# Reading a nanobody interface with a PIN family toxin

The target is a PIN family protein from Euzebyaceae, the toxin component of a toxin-antitoxin system; the sequence may cover just one domain. Its site is largely helical and mixes aromatic, aliphatic and charged side chains.

Target: MAEFLVDRSLGRHVVPNAVRAQGHTVHTLWSVYGDAEQDLADTEFLGDAGRHGWAVLTGDMRIRRVAHELAVVEAEGVRMFALPRGHLRGVEQAARFVDNLPAILRACDRPGPYIYAVLRDRIERRWP

Starting nanobody: QVQLQESGGGLVQAGGSLRLSCAASGSIGRVLISDWDRQAPGKQRELVATILHTGTTSYADSVKGRFTISRDNAKNTVYLQMNSLKPEDTAVYYCNALFGFRGEPTERYWGQGTQVTVSS

Here is the predicted structure of the unmutated complex.
């Protein structure tokens, strides 16, 4: 079984609950950090994800363009799965992750660091 | 601002038990994540056990079923109960904790470590 951390771009309910319904442990920033998540820098939760072996699910690919956050992904061996488009609603986001869970789990058998795009019917490595 | 002090390490025969304590003092905010790590000579530090502020626990595969992490909030202390110890558990054990307070960045603090030696 894999253990996931869902970032704030995917909310606390729809995506996390859909992945939990598939039998996986899913943390949210709220469940880990509580009120402190409001001021939490992305580098902090990325570091914790690497340390604790949580694969990160995120709603966008912008981290590849933020050098200091990408440096943490690399340094901490973070395994990341991101939606390449920011226009999906929560139910559609959940469907993307759930439909691709077998591929995501197979990728999670390999250590990070990496970032995959989660497409409608497959995942694609986009970094490195 | 925060100091973490480990205690409870020592020499024990294989099959034995030890209980490590990690007491927090100083300007303590809310503890969000508490971890026990260990480092054997010549090896990389590894995460052994975690307890989240919600009480959720997790363990490295190598210690599941043998080690139990717990927390006493009244004493600001986190414990690691280590049962059925093996020589492979010989290491320096470090506690660390992530502290958070509304309106301030989170910070992680590390203890100095306590030696655990398991003889065969």
């Amino acid at each position: 079984m894999a253990e996931f951390l869902v970032d704030r771009s995917l909310g606390r309910h729809v995506v996390p609950n859909a992945v939990r319904a598939q039998g996986h442990t899913v943390h949210t920033l709220w469940s880990v950090y509580g009120d402190a998540e409001q001021d939490l820098a992305d580098t902090e939760f990325l570091g914790d994800a690497g340390r604790h072996g949580w694969a990160v699910l995120t709603g966008d690919m912008r981290i590849r363009r933020v050098a200091h956050e990408l440096a943490v992904v690399e340094a901490e061996g973070v395994r990341m799965f991101a939606l390449p488009r920011g226009h999906l609603r929560g139910v559609e986001q959940a469907a993307r992750f759930v439909d691709n869970l077998p591929a995501i789990l197979r990728a999670c058998d390999r250590p990070g660091p990496y970032i995959y795009a989660v497409l409608r019917d497959r995942i694609e490595r986009r970094w490195p | 601002q925060v100091q973490l002090q480990e205690s409870g390490g020592g020499l024990v025969q294989a099959g034995g038990s030890l209980r490590l304590s990690c007491a927090a003092s100083g300007s303590i905010g809310r503890v969000l994540i508490s971890d026990w790590d260990r480092q054997a000579p010549g090896k990389q530090r590894e995460l052994v056990a975690t307890i989240l502020h919600t009480g959720t626990t997790s363990y490295a595969d190598s210690v599941k079923g043998r080690f139990t992490i717990s927390r006493d909030n009244a004493k600001n202390t986190v414990y690691l109960q280590m049962n059925s110890l093996k020589p492979e558990d010989t290491a320096v054990y470090y506690c660390n904790a992530l502290f958070g307070f509304r309106g301030e960045p989170t910070e992680r603090y590390w203890g100095q470590g306590t030696q655990v030696t398991v003889s065969s």

All structures and outcomes here are computed predictions about the interface, not measurements. Numbering runs sequentially along each chain, without an antibody scheme. Mutations are always in the binder. Each variant is compared with the working design, the best so far, and replaces it only by ranking higher.

## The binding loops across the site

What does Thr106→Val do in CDR3?

Result: The modelled interface improves, and Val106 is kept. Threonine hydrogen-bonds to target Glu44, whereas the similarly sized valine rests against Glu44 and Leu40. Nonpolar contact may repay the lost bond.

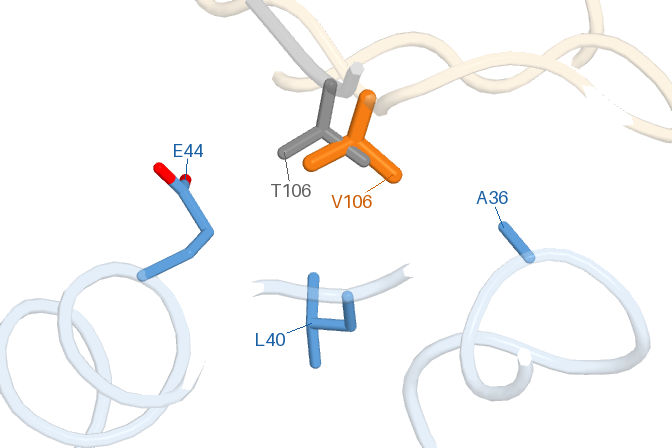
Thr106→Val near target Ala36, Leu40 and Glu44, with the old side chain gray, the new one orange and target residues blue. Dashes in these pictures mark polar contacts in a single prediction; only those that persist from model to model count as bonds in the text.

How does Thr50→Pro/His53→Ser fare in CDR2?

Result: It ranks far lower. Proline still touches target His52 but cannot make threonine's hydrogen bond to it. Ser53 keeps a bond to the target backbone at Val32 and loses the one at Ser31. Either mutation could be responsible.

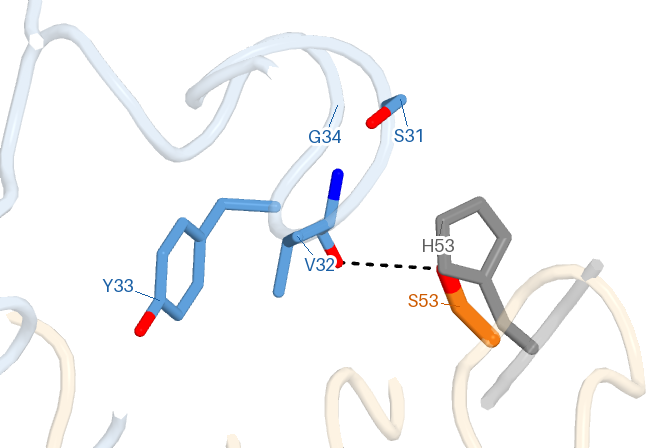
His53→Ser beside target Ser31, Val32, Tyr33 and Gly34.

What follows from Leu32→Ala/Gly100→Ser, in CDR1 and CDR3?

Result: The pair is predicted to be helpful and joins the working design. Alanine still reaches target Tyr33, and serine meets target Ala36 where glycine had no steady partner. Binder Arg30 also gains a salt bridge to target Asp35, while binder His53 rearranges its backbone contacts. The credit cannot be divided.

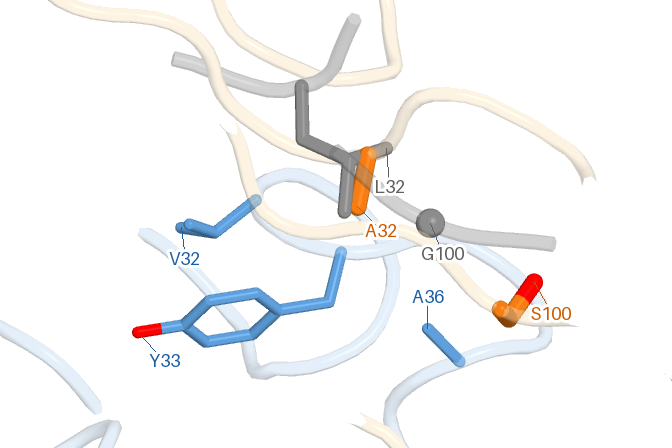
Leu32→Ala/Gly100→Ser with target Val32, Tyr33 and Ala36.

What about Ser100→Gly/Arg108→Asn, both in CDR3?

Result: The modelled interaction gets much weaker. Glycine gives up target Ala36, and the short, neutral asparagine only grazes target Glu44 and Asp48, where arginine forms salt bridges. The lost charge pairing is a plausible cause, though not isolated.

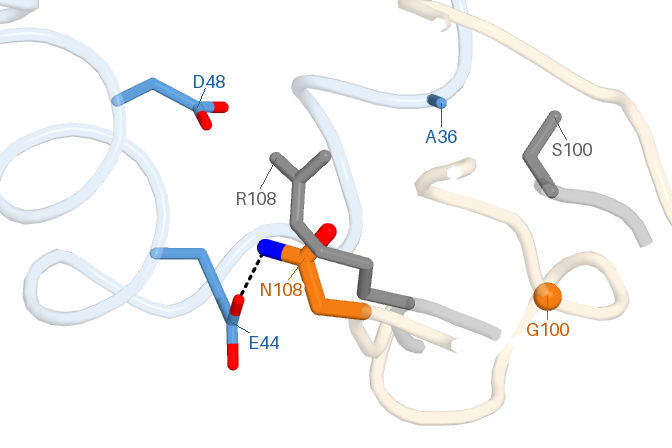
Ser100→Gly/Arg108→Asn with target Ala36, Glu44 and Asp48.

## Around target Val32 and Tyr33

How does Ile33→Thr/Leu52→Phe, in CDR1 and CDR2, compare?

Result: It underperforms in silico. The more polar threonine keeps isoleucine's contacts with target Val32 and Tyr33. Phenylalanine adds target His52 to leucine's partners, Val32 and Trp54. However, CDR2's backbone-to-backbone bonds with the target give way to other hydrogen bonds, perhaps to accommodate the ring.

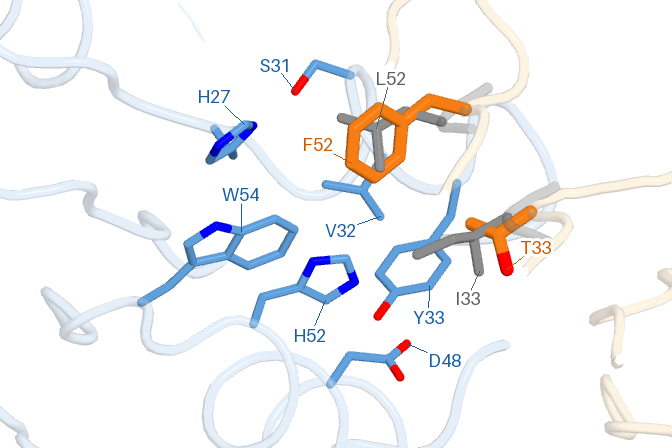
Ile33→Thr/Leu52→Phe among target Val32, Tyr33, His52 and Trp54.

And Ile33→Leu/Leu52→Gly at the same positions?

Result: The modelled interface deteriorates sharply. Leu33 retains isoleucine's partners, but Gly52 leaves target Trp54 and hardly meets Val32. Removing that hydrophobic side chain probably costs more than new hydrogen bonds from binder Thr54 and Ser58 return.

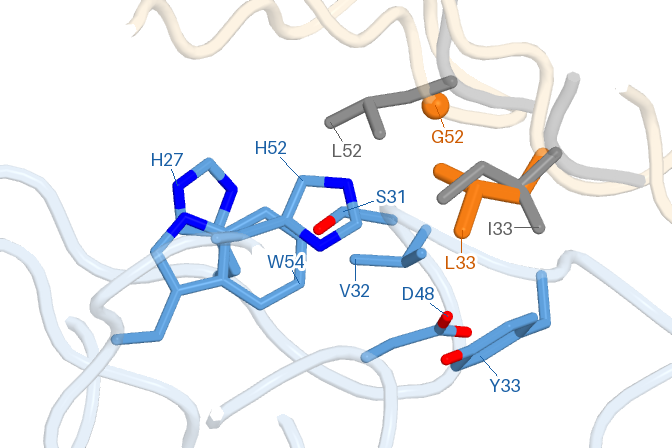
Ile33→Leu/Leu52→Gly among target Val32, Tyr33 and Trp54.

What does His53→Ser do alone?

Result: The ranking is essentially unchanged. Serine loses histidine's contact with target Trp30, but keeps the backbone bond to Val32, touches Tyr33 and hydrogen-bonds to the Gly34 backbone. This points to Pro50 in the earlier pair, although the working design has since changed.

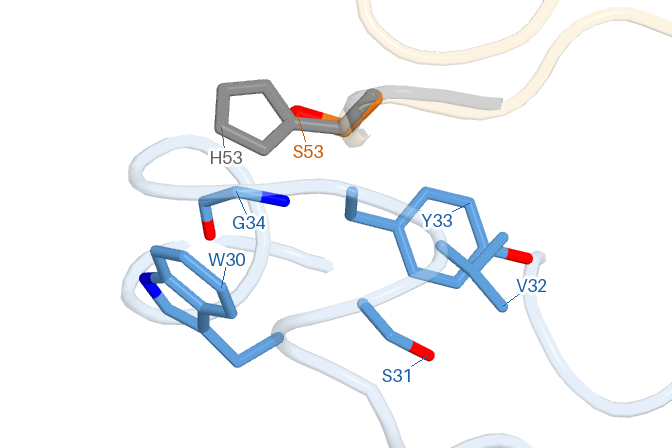
His53→Ser beside target Trp30, Val32, Tyr33 and Gly34.

How does His53→Leu/Arg108→Phe turn out?

Result: It underperforms by a wide margin in silico. Leu53 only skims target residues 30–34, and CDR2's backbone bonds to Ser31 and Val32 disappear. Phe108 lies against target Tyr33, Glu44 and Asp48 but cannot form salt bridges. Both polar losses may contribute.

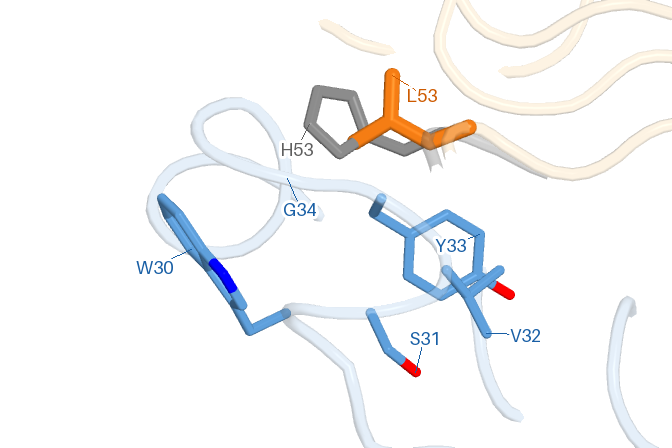
His53→Leu beside target Trp30, Ser31, Val32, Tyr33 and Gly34.

What comes of Ile33→Val/Asn96→Gln?

Result: The pair is predicted to be harmless, without gain. The smaller valine still covers target Val32 and Tyr33. In CDR3, Asn96 only brushes target Arg51, so glutamine's lack of a steady contact probably costs little.

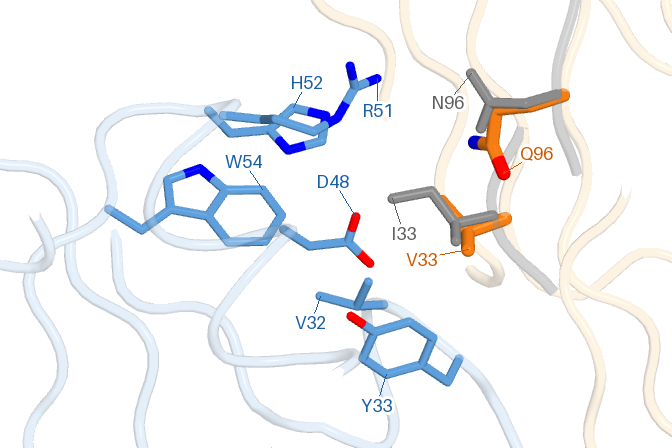
Ile33→Val/Asn96→Gln near target Val32, Tyr33 and Arg51.

## The target's Ala36 and Trp54 flanks

Where does Ser100→Thr/Val106→Asn rank?

Result: It ranks about level. Threonine meets target Ala36 as serine does. Asparagine gives up valine's contacts with target Asp39 and Leu40 but hydrogen-bonds to the Ala36 backbone, possibly an even trade.

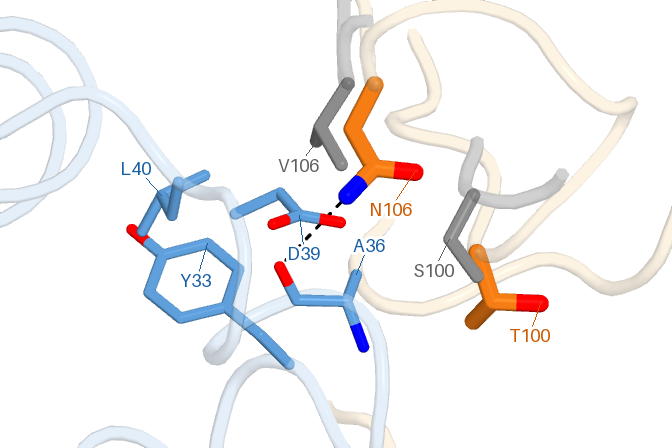
Ser100→Thr/Val106→Asn near target Ala36, Asp39 and Leu40.

What is the effect of Leu52→Met?

Result: The modelled interaction stays about as strong. Methionine keeps target Val32 and Trp54 and also reaches His27. A flexible nonpolar chain seems able to stand in for leucine.

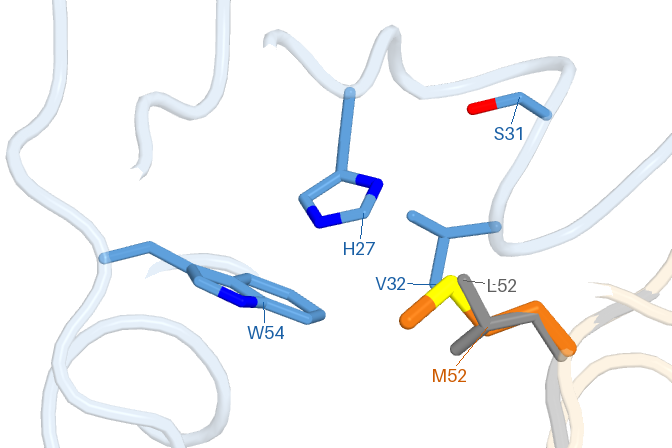
Leu52→Met with target His27, Val32 and Trp54.

What happens with Val106→His?

Result: The modelled interface holds steady. Histidine stays against target Ala36 and Asp39 but leaves Leu40. That contact therefore looks dispensable, and packing alone does not explain valine's earlier advantage over threonine.

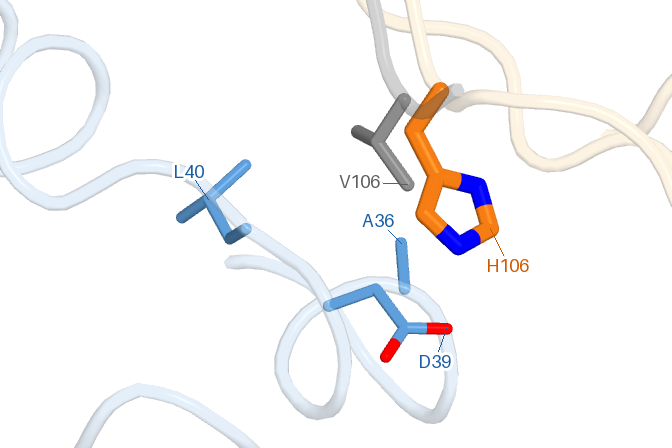
Val106→His with target Ala36, Asp39 and Leu40.

## CDR1 and its neighbours across the site

How does Ile33→Ala/Asp35→Asn in CDR1 fare?

Result: The pair is predicted to be very harmful. Alanine loses target Tyr33 and scarcely reaches Val32. Asparagine removes a negative charge near target Asp48, but also forfeits aspartate's salt bridge to Arg51 and hydrogen bond to His52. Lost packing and lost polar contacts cannot be separated here.

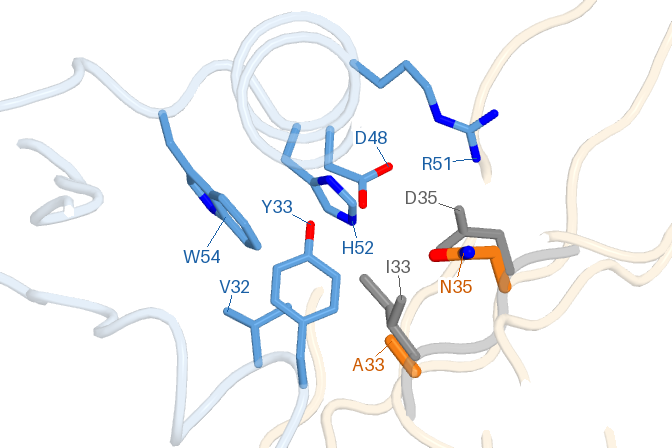
Ile33→Ala/Asp35→Asn with target Val32, Tyr33, Arg51 and His52.

What about Ile33→Phe/Val106→Gly?

Result: It performs much like the working design in silico. Phenylalanine extends beyond target Val32 and Tyr33 to Asp48 and His52, while glycine retains only a faint touch on Ala36. A gain may be cancelling a loss, or neither may matter much.

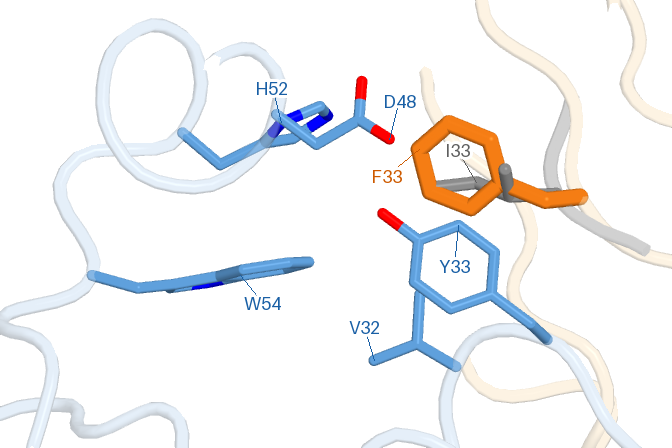
Ile33→Phe among target Val32, Tyr33, Asp48 and His52.

How does Leu52→Tyr compare?

Result: The modelled interaction weakens. Tyrosine touches target His27, Val32 and Trp54, just as methionine does, so the contacts do not explain the drop. Together with the phenylalanine variant, it suggests that a rigid ring fits poorly here.

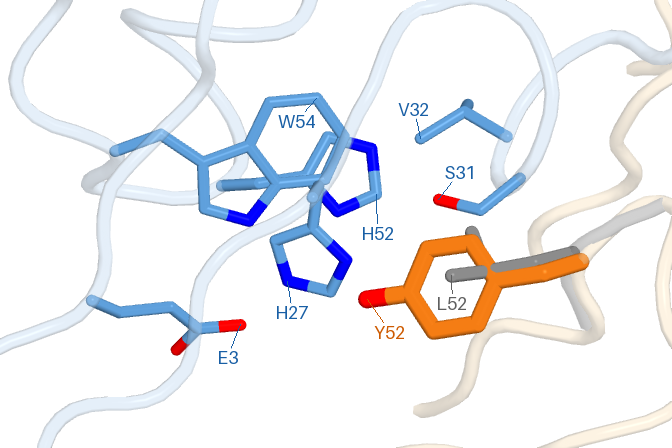
Leu52→Tyr with target His27, Val32 and Trp54.

What follows from Ile33→Phe/Leu98→Ile?

Result: The pair outperforms the working design in silico and is carried forward. Phenylalanine again adds target Asp48 and His52, while Ile98 in CDR3 keeps leucine's partners, Tyr33 and Leu40. Salt bridges from binder Arg30 and Asp37 disappear. Broader packing may outweigh them, but neither mutation is tested alone.

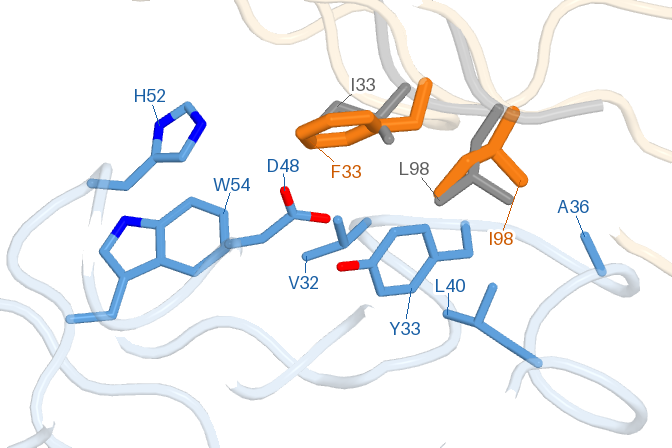
Ile33→Phe/Leu98→Ile among target Val32, Tyr33, Leu40, Asp48 and His52.

And Ala32→Met/Arg108→Asn?

Result: It ranks lower. Methionine reaches past target Tyr33 to Gly34 and Ala36, while asparagine replaces the salt bridges to Glu44 and Asp48 with hydrogen bonds. Binder Glu107 also comes near the like-charged target Glu44, and Ile98 loses target Leu40. Poorer charge matching is a likely contributor.

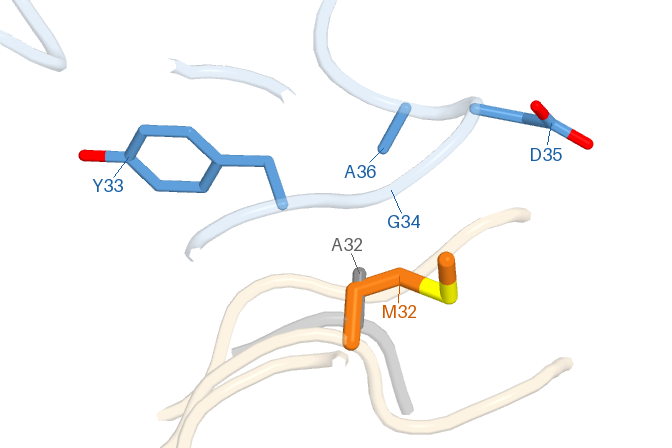
Ala32→Met beside target Tyr33, Gly34, Asp35 and Ala36.

## The whole interface

The best design carries Leu32→Ala/Ile33→Phe/Leu98→Ile/Gly100→Ser/Thr106→Val. It ranks far above the start, with a confidently predicted interface.

Final nanobody: QVQLQESGGGLVQAGGSLRLSCAASGSIGRVAFSDWDRQAPGKQRELVATILHTGTTSYADSVKGRFTISRDNAKNTVYLQMNSLKPEDTAVYYCNAIFSFRGEPVERYWGQGTQVTVSS

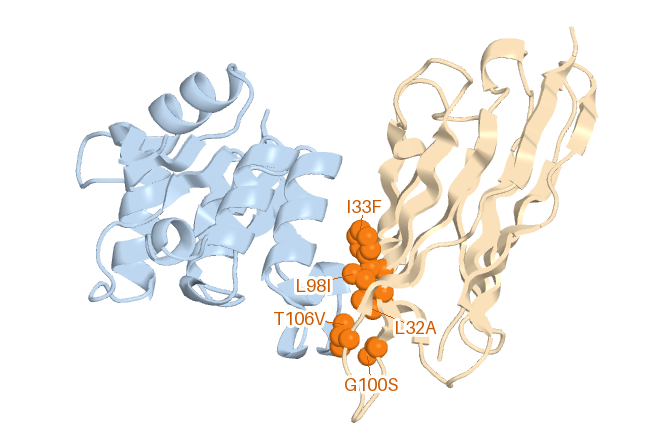
The final complex, with the target pale blue, the binder pale orange and side chains that differ from the start as orange spheres.

The predictions favor nonpolar cover over target Val32, Tyr33 and Trp54. Binder Phe33 spans the centre, Ala32 and Ile98 adjoin target Tyr33, and position 52 suits leucine or methionine.

They also favor polar contacts around this patch. Binder Arg108 pairs with target Glu44 and Asp48, and every variant replacing it ranks lower, though always alongside another mutation. Binder Asp35 hydrogen-bonds to target His52, while CDR2 bonds to the backbone of target Ser31 and Val32, with histidine or serine acceptable at binder position 53. Binder position 106 tolerates varied side chains, although valine ranks above threonine.

The clearest thing to avoid is tyrosine at binder position 52. On evidence from paired mutations, the predictions also disfavor glycine or phenylalanine there, proline at 50, leucine at 53, an uncharged residue at 108, and alanine at 33 combined with asparagine at 35.